Nanobody design review for an Actinomycetes YlxR domain-containing protein

This site on the YlxR domain-containing protein from Actinomycetes poses a problem of mixed chemistry: a small nonpolar patch lies among acidic and basic side chains, near a polar tail. A binder has to cover the patch without leaving nearby charges buried and unpaired. All structures and binding effects here are model predictions, and experiments might show otherwise.

Target sequence: MRTCVGCRKRDLTGELLRVVAADGRLVVDERRRLPGRGAWLHPGPGCLAKAERKRAFPRALRAQGALETAGLRDHTAFAADNDSGTTPGSRETRKQVDPS

Starting nanobody: QVQLVETGGGLVQPGGSLRLSCTASGFPFRFFAMNWVRQAPGKGLEWLSGIRKRGTTTYYADSVKGRFTISRDNAKNTLYLQMNSLQPDDTAVYFCAKHDGSRNTIGNLDAMHIWGQGTQVTVSS

Predicted structure:
């Protein structure tokens, strides 16, 4: 069980993604092998948005200075779900080559 | 622990059918694209098919289009490959592979970072 830094609810680690800072950028630790302090986050755009609004990543990771979060927004686990129609789909007119 | 386990391989006669399953654990399966890849004896890896996270968009290599159907059941954390009209040159070890969530193309082997151990399919008289 771990706590999501976005919504602050506990969940099984199989339902969460581990995120670490690497070279000033947030990356998903897919194999859970990357060194350093990690934060846990539900997939989908909602908890990412909450964590960004709360500035939860610098606090959870004890990072000083800027952390680039754009890489997480572009990750397909966090990208908007066009089938639901609930998230802006400004990118759905581009040719998609990614696995979302 | 992140894990993929393939099942459903076996011996089948030419023209026969098999359904492969790949059960995922340790990660939120429904948020990731998945692929099937095979390796024939003495050959390299051949990408066969990919499926986006919701299961509504699928892709196939020309060599299997029309014969193989990829699908997924996100409630069961399971990926499937229905293989019809099997021929001896379909003999291979079949792997499922998890896409890493990058913007790389489905079927890009460099973006497949978690693999199962594979299941053997043998098509022989």
């Amino acid at each position: 069980m771990r706590t999501c830094v976005g919504c602050r609810k506990r969940d099984l680690t199989g339902e969460l993604l581990r995120v670490v800072a690497a070279d000033g950028r947030l990356v998903v630790d897919e194999r859970r092998r990357l060194p350093g302090r990690g934060a846990w986050l539900h997939p989908g755009p909602g908890c990412l948005a909450k964590a960004e609004r709360k500035r939860a990543f610098p606090r959870a990771l004890r990072a000083q200075g800027a952390l680039e979060t754009a890489g997480l927004r572009d990750h397909t686990a966090f990208a908007a779900d066009n089938d639901s129609g609930t998230t802006p789909g400004s990118r759905e007119t581009r040719k998609q080559v990614d696995p979302s | 622990q992140v894990q993929l386990v393939e099942t459903g391989g076996g011996l089948v006669q030419p023209g026969g059918s098999l359904r492969l399953s790949c059960t995922a654990s340790g990660f939120p399966f429904r948020f990731f694209a998945m692929n099937w890849v095979r390796q024939a004896p003495g050959k390299g890896l051949e990408w066969l098919s990919g499926i986006r996270k919701r299961g509504t968009t699928t892709y196939y290599a020309d060599s299997v289009k029309g014969r193989f159907t990829i699908s997924r059941d996100n409630a069961k954390n399971t990926l499937y490959l229905q293989m019809n009209s099997l021929q001896p040159d379909d003999t291979a070890v079949y792997f499922c592979a998890k896409h890493d969530g990058s913007r790389n193309t489905i079927g890009n082997l460099d973006a497949m970072h978690i693999w199962g151990q594979g299941t053997q399919v043998t098509v022989s008289s």

Numbering is sequential along each chain and follows no antibody scheme. At the start, the binder's CDR1 loop lays P28, F31 and F32 over target L17, P43, H75 and A77. CDR2 reaches target T76 and the tail, while CDR3 meets target E30, R31, P99 and the backbone of H75 and T76.

The first candidate carries R30L in CDR1, replacing an arginine with no consistent target partner. It is predicted to impair binding. The model cannot place this variant reliably, and the starting contacts do not explain why.

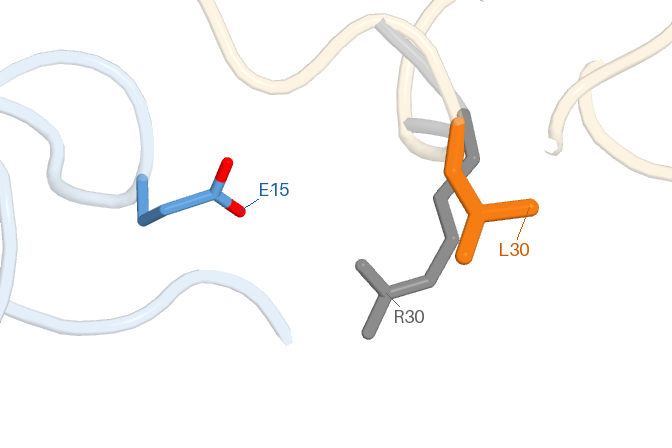
R30L is shown near target E15, with the old side chain gray, the new one orange and the target blue. These views use one predicted model apiece and draw its polar contacts as dashes; some don't hold up in repeat predictions, and the text doesn't count them.

R52K/K53S alters two CDR2 residues. Binder R52 rests against target P99 and S100, while binder K53 touches that serine and hydrogen-bonds to the backbone of target T76. Predicted affinity decreases, and no dependable complex emerges. Serine may be too short to keep the backbone bond, although either substitution could be responsible.

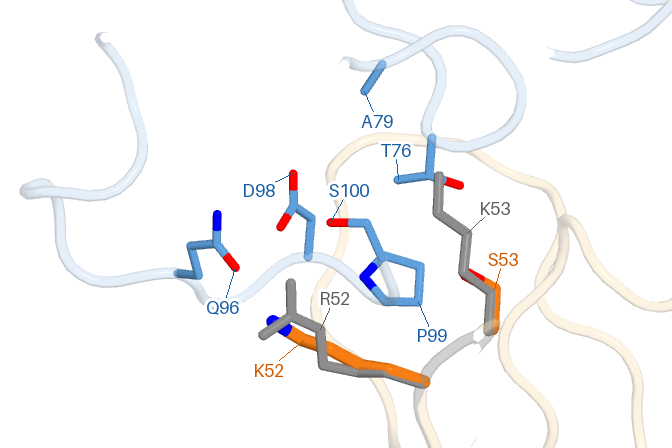
R52K/K53S is overlaid on the earlier pose, with target residues including T76, P99 and S100.

R52Q/R54S removes two CDR2 arginines, the first lying against target P99 and S100, the second touching target D83 and forming a salt bridge with D81. The pair is predicted to improve binding and becomes the current lead. The binder repositions, with Q52 against target D83 and S54 hydrogen-bonding to that aspartate. Smaller, neutral polar groups may fit this stretch of tail better, but their separate contributions are unknown.

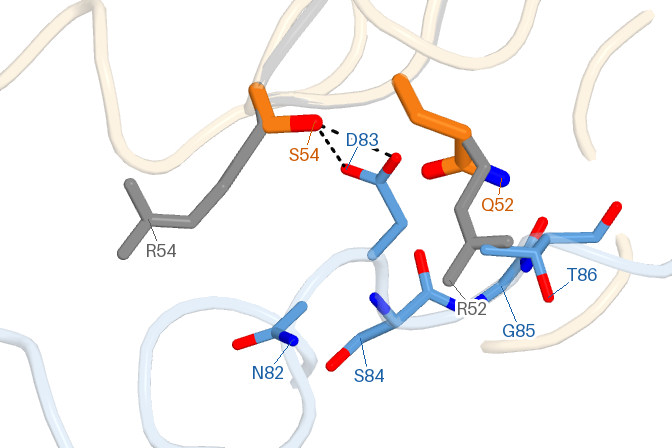
R52Q/R54S appears beside target N82 through T86, with the old binder superimposed on the new pose.

P28Q replaces the CDR1 proline that sits against target E15, L17 and P43. Predicted affinity decreases sharply, and the binding geometry becomes uncertain. Proline probably supplies both a compact nonpolar surface and a restrained loop shape, which a flexible, polar glutamine would not reproduce.

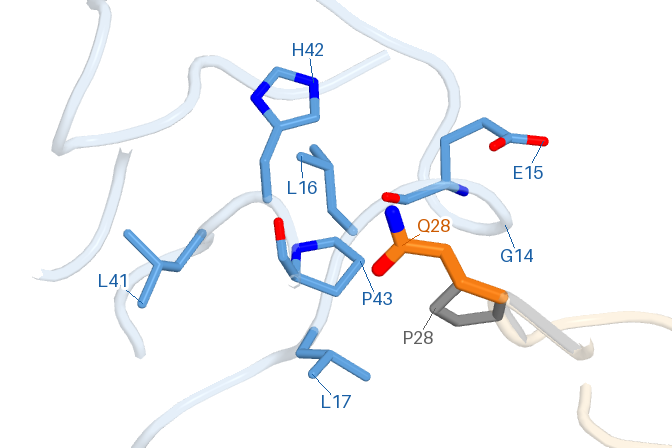
P28Q is laid onto the earlier pose among target residues including E15, L17 and P43.

F31Q/Y59P exchanges two aromatic residues: F31 in CDR1, which covers target P43 and A77, and Y59 in CDR2, which lies on target P88. This candidate is predicted to impair binding severely and has no reliable placement. Glutamine may cover the nonpolar patch poorly, or proline may distort the binder's backbone, or both.

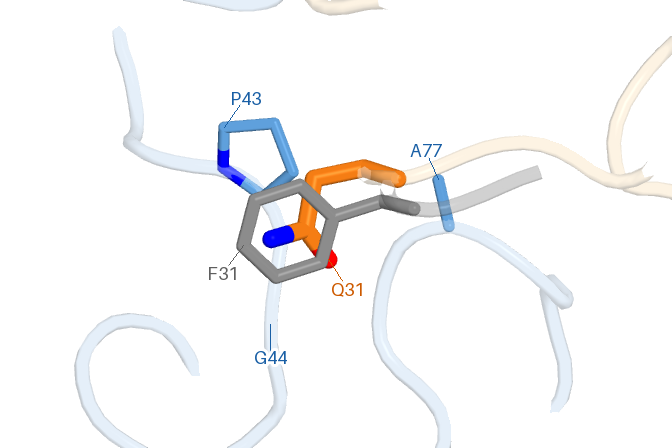
F31Q is shown with target P43, G44 and A77.

F31Y/Q52R adds a hydroxyl to the ring over target P43 and A77, and restores arginine where glutamine touches target D83. A large decrease in predicted affinity follows, with no clear binding mode. The hydroxyl could be costly to bury, and arginine might not suit the repositioned CDR2, but the pair does not separate these possibilities.

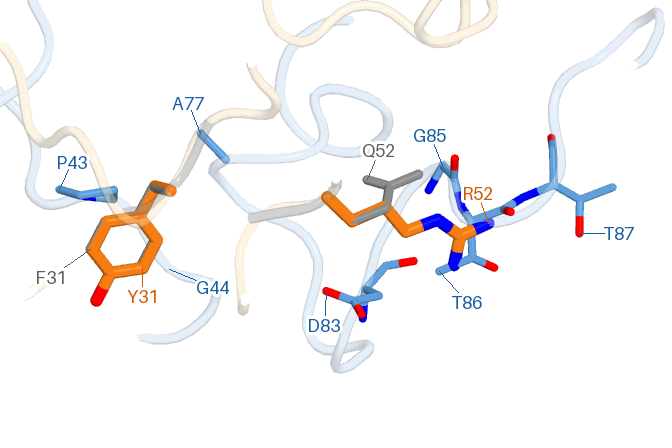
F31Y/Q52R is overlaid on the earlier pose near target residues including P43, A77 and D83.

In T57K/R103S, the outgoing CDR2 threonine hydrogen-bonds to target D83, and the outgoing CDR3 arginine to the backbone of target D74. Predicted affinity increases, so both substitutions join R52Q/R54S in the current lead. Binder K57 only grazes target D83 and S84, and binder S103 has no lasting partner. As the pose adjusts, binder F32 trades target A77 for E30 and T76, while binder D100 approaches target E30. Hydrogen bonds from the binder's D100 and G101 to target H75 and T76 are lost. Lysine near the acidic tail may help, but the contacts offer no clear explanation.

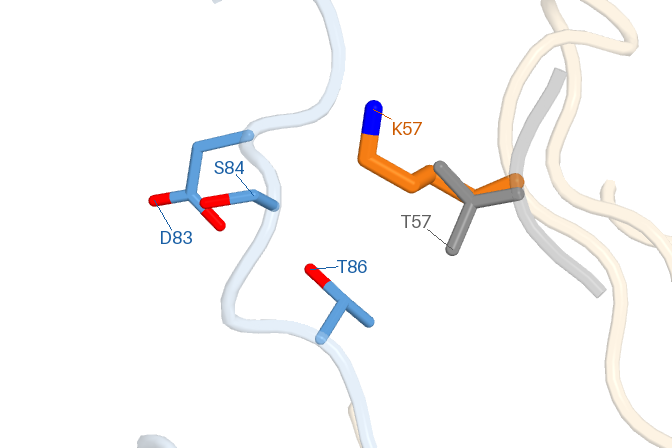
T57K is shown beside target D83, S84 and T86.

F27S removes a CDR1 ring that only brushes target G14. It is predicted to impair binding greatly, leaving the complex poorly defined. So marginal a contact hardly accounts for the loss, which suggests that the ring supports the shape of CDR1 from within the binder.

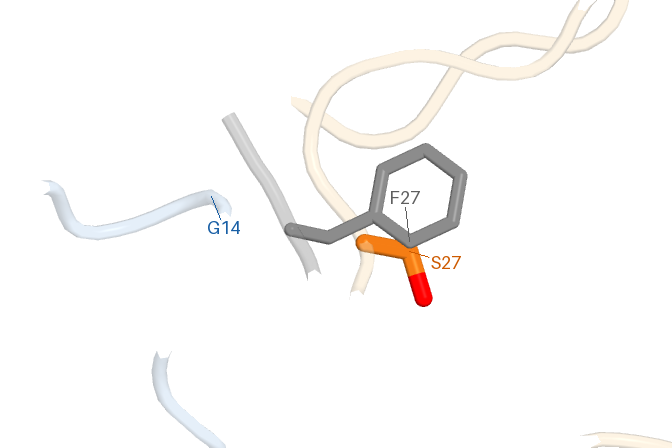
F27S is shown with target G14.

D100Y/T105L puts larger, less polar side chains into CDR3, where the aspartate lies near the like charge of target E30 and the threonine skims target G89. Predicted affinity decreases steeply, and the model settles on no convincing arrangement. Any relief of charge repulsion appears to be outweighed, perhaps by crowding or an altered loop shape.

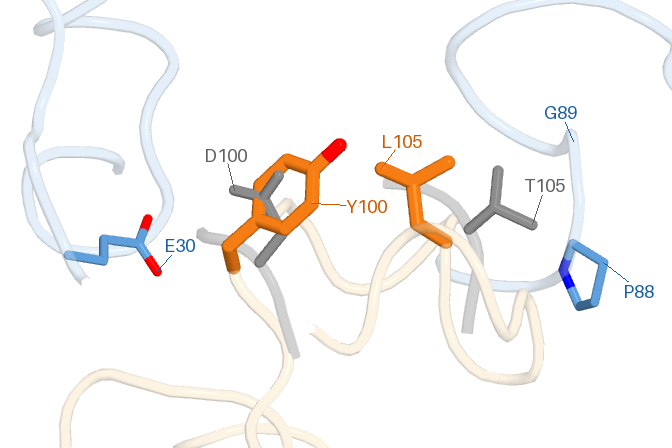
D100Y/T105L is superimposed on the earlier pose with target E30, P88 and G89.

Q52R/H113D changes a CDR2 glutamine that now lacks a regular partner, and a CDR3 histidine that lies against target E30 and R31, hydrogen-bonding to the glutamate. The combination is predicted to impair binding markedly, with no trustworthy pose. An aspartate facing target E30 would plausibly replace a hydrogen bond with repulsion, though Q52R may share the blame.

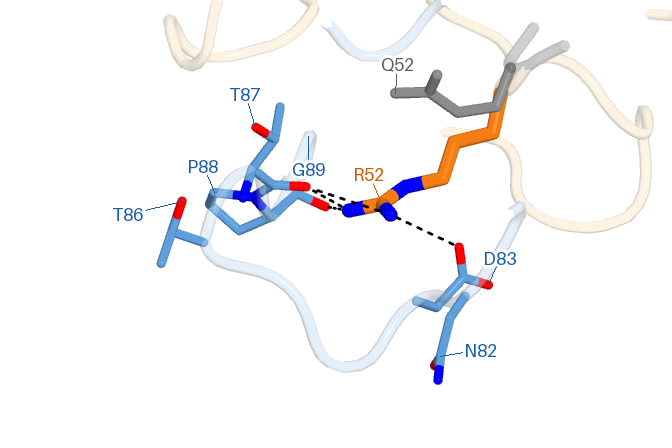
Q52R is shown with target N82, D83 and T86 through G89.

The next candidate is F31K/K57S. Binder F31 now covers target P43, G44 and A77 and makes a backbone hydrogen bond to T76, while binder K57 lightly meets target D83 and S84. There is a large decrease in predicted affinity, and placement becomes unreliable. A charge on the nonpolar patch is a likely cause, although the loss of the CDR2 lysine cannot be discounted.

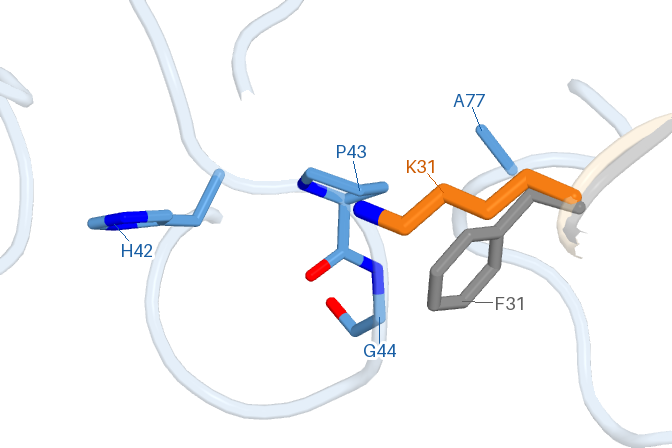
F31K is laid onto the earlier pose beside target H42, P43, G44 and A77.

F32R/G101Q replaces the CDR1 ring nestled among target L17, E30, H75 and T76, along with the CDR3 glycine whose backbone bonds to target E30 and T76. Together they are predicted to impair binding severely, and the new contacts cannot be assigned. Arginine may bury a charge beside the leucine, while glutamine may obstruct the close approach of the two backbones.

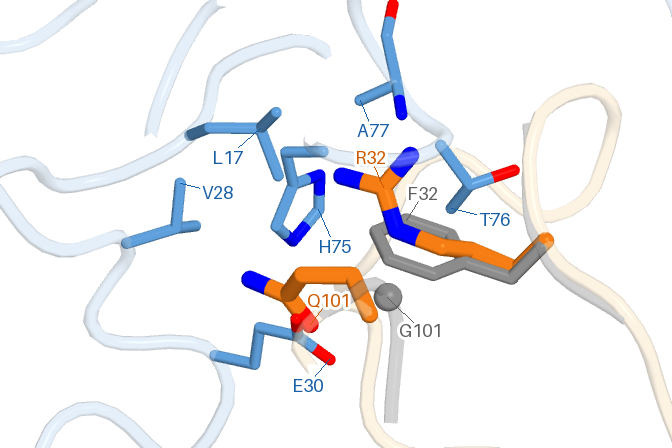
F32R/G101Q is overlaid on the earlier pose with target residues including L17, E30, H75 and T76.

D100V changes only the CDR3 aspartate near target E30. Predicted affinity decreases greatly, without a well-defined complex. This result shows that the position matters on its own, despite the apparent repulsion. The aspartate may maintain a loop conformation or a hydrated surface that neither valine nor tyrosine supports.

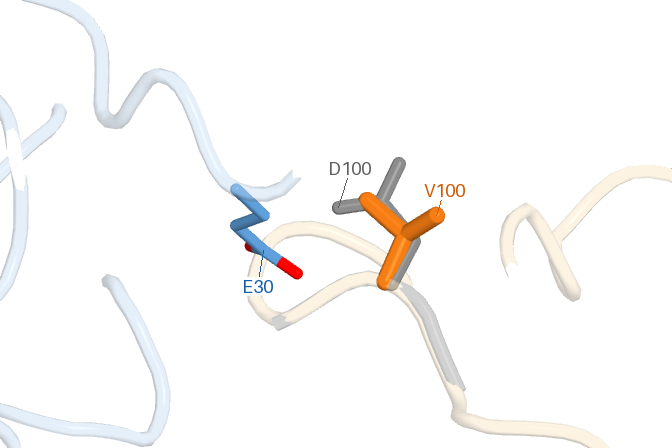
D100V is shown next to target E30.

S102R lengthens a CDR3 residue in glancing contact with target E30 and H75. The substitution is predicted to impair binding strongly, and no credible pose results. Although arginine could in principle pair with the glutamate, there may be too little room for it so close to the backbone bonds of binder G101.

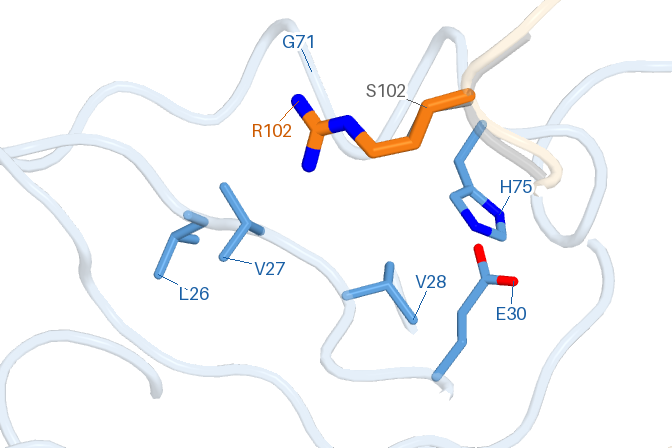
S102R is superimposed on the earlier pose near target residues including V28, E30 and H75.

H99D replaces a CDR3 histidine that now just reaches target E30. Predicted affinity increases, and the substitution is added to the current lead. The aspartate's own contact with that glutamate is still marginal, but the pose moves. Binder P28 regains target E15, binder F32 returns to target A77 from E30 and T76, and binder D100 recovers its backbone bond to target H75. Binder G101 gives up its bond to target E30. The benefit is probably indirect, arising from how the loops sit.

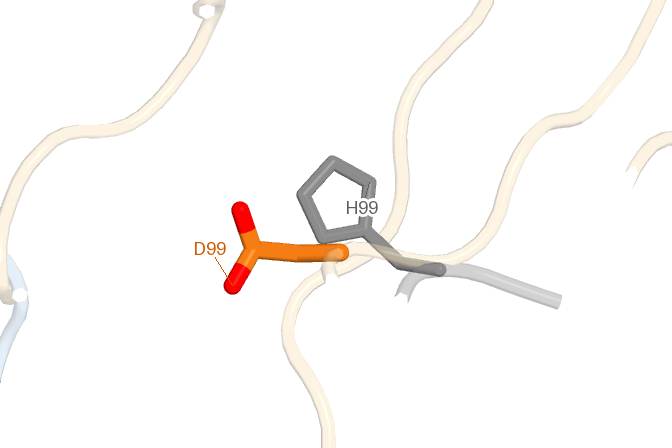
H99D is shown with no target residue near enough to be drawn.

G26D/F31D introduces two acids into CDR1, where the glycine's backbone hydrogen-bonds to target R32 and the phenylalanine covers target P43 and A77. This candidate is predicted to impair binding heavily, and its orientation is unresolved. Aspartate is probably a poor match for the nonpolar patch, and replacing glycine may also strain the loop.

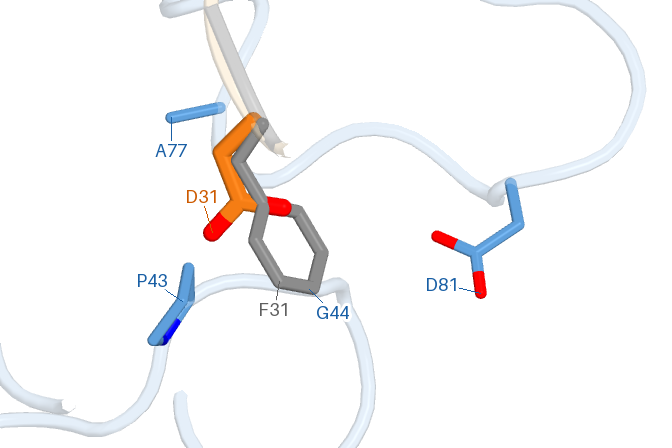
F31D is laid onto the earlier pose with target P43, G44, A77 and D81.

K53S, this time alone, shortens the CDR2 lysine that hydrogen-bonds to the backbone of target T76. Predicted affinity decreases sharply. The binder shifts, and the serine forms hydrogen bonds with target D83 and the backbone of S84. These bonds to the tail apparently cannot replace the lysine's charge or its reach to the target helix, a reading that also fits R52K/K53S.

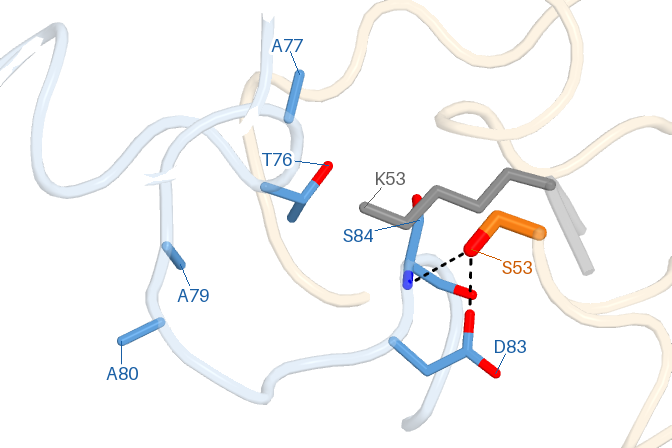
K53S is shown with target T76, A77, A79, A80, D83 and S84.

The best design overall carries R52Q/R54S/T57K/H99D/R103S. It is predicted to bind far better than the starting nanobody, and its interface is modelled with confidence.

Final sequence: QVQLVETGGGLVQPGGSLRLSCTASGFPFRFFAMNWVRQAPGKGLEWLSGIQKSGTKTYYADSVKGRFTISRDNAKNTLYLQMNSLQPDDTAVYFCAKDDGSSNTIGNLDAMHIWGQGTQVTVSS

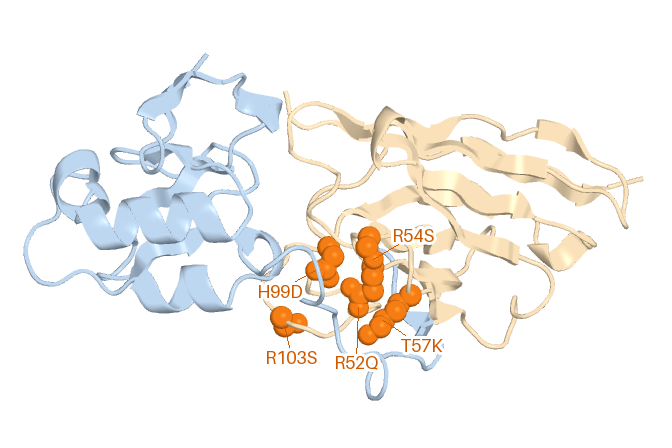
The final complex shows the target in pale blue and the binder in pale orange, with side chains that differ from the start as orange spheres.

The predictions favor a binder with a nonpolar CDR1 face, in which P28, F31 and F32 cover target L17, P43, H75 and A77. The evidence for proline is direct, whereas both phenylalanines change only in paired substitutions. Around this face, the favored design keeps a long, basic K53 reaching the backbone of target T76, and glycines at binder positions 26 and 101 making backbone bonds to target R32 and T76. Binder K98 forms a salt bridge with target E30, and binder H113 and I114 lie against target E30 and R31, although the lysine and isoleucine are never varied.

The predicted gains come from outside these main contacts: neutral polar residues at binder positions 52 and 54 together, lysine at 57 paired with serine at 103, and aspartate at 99. The predictions argue against polar or charged replacements on the CDR1 face, shortening binder K53, and adding bulk around binder G101 and S102. They also favor keeping the binder's F27, R30 and D100, whose replacement lowers predicted affinity even though their side chains seem to gain little from the target.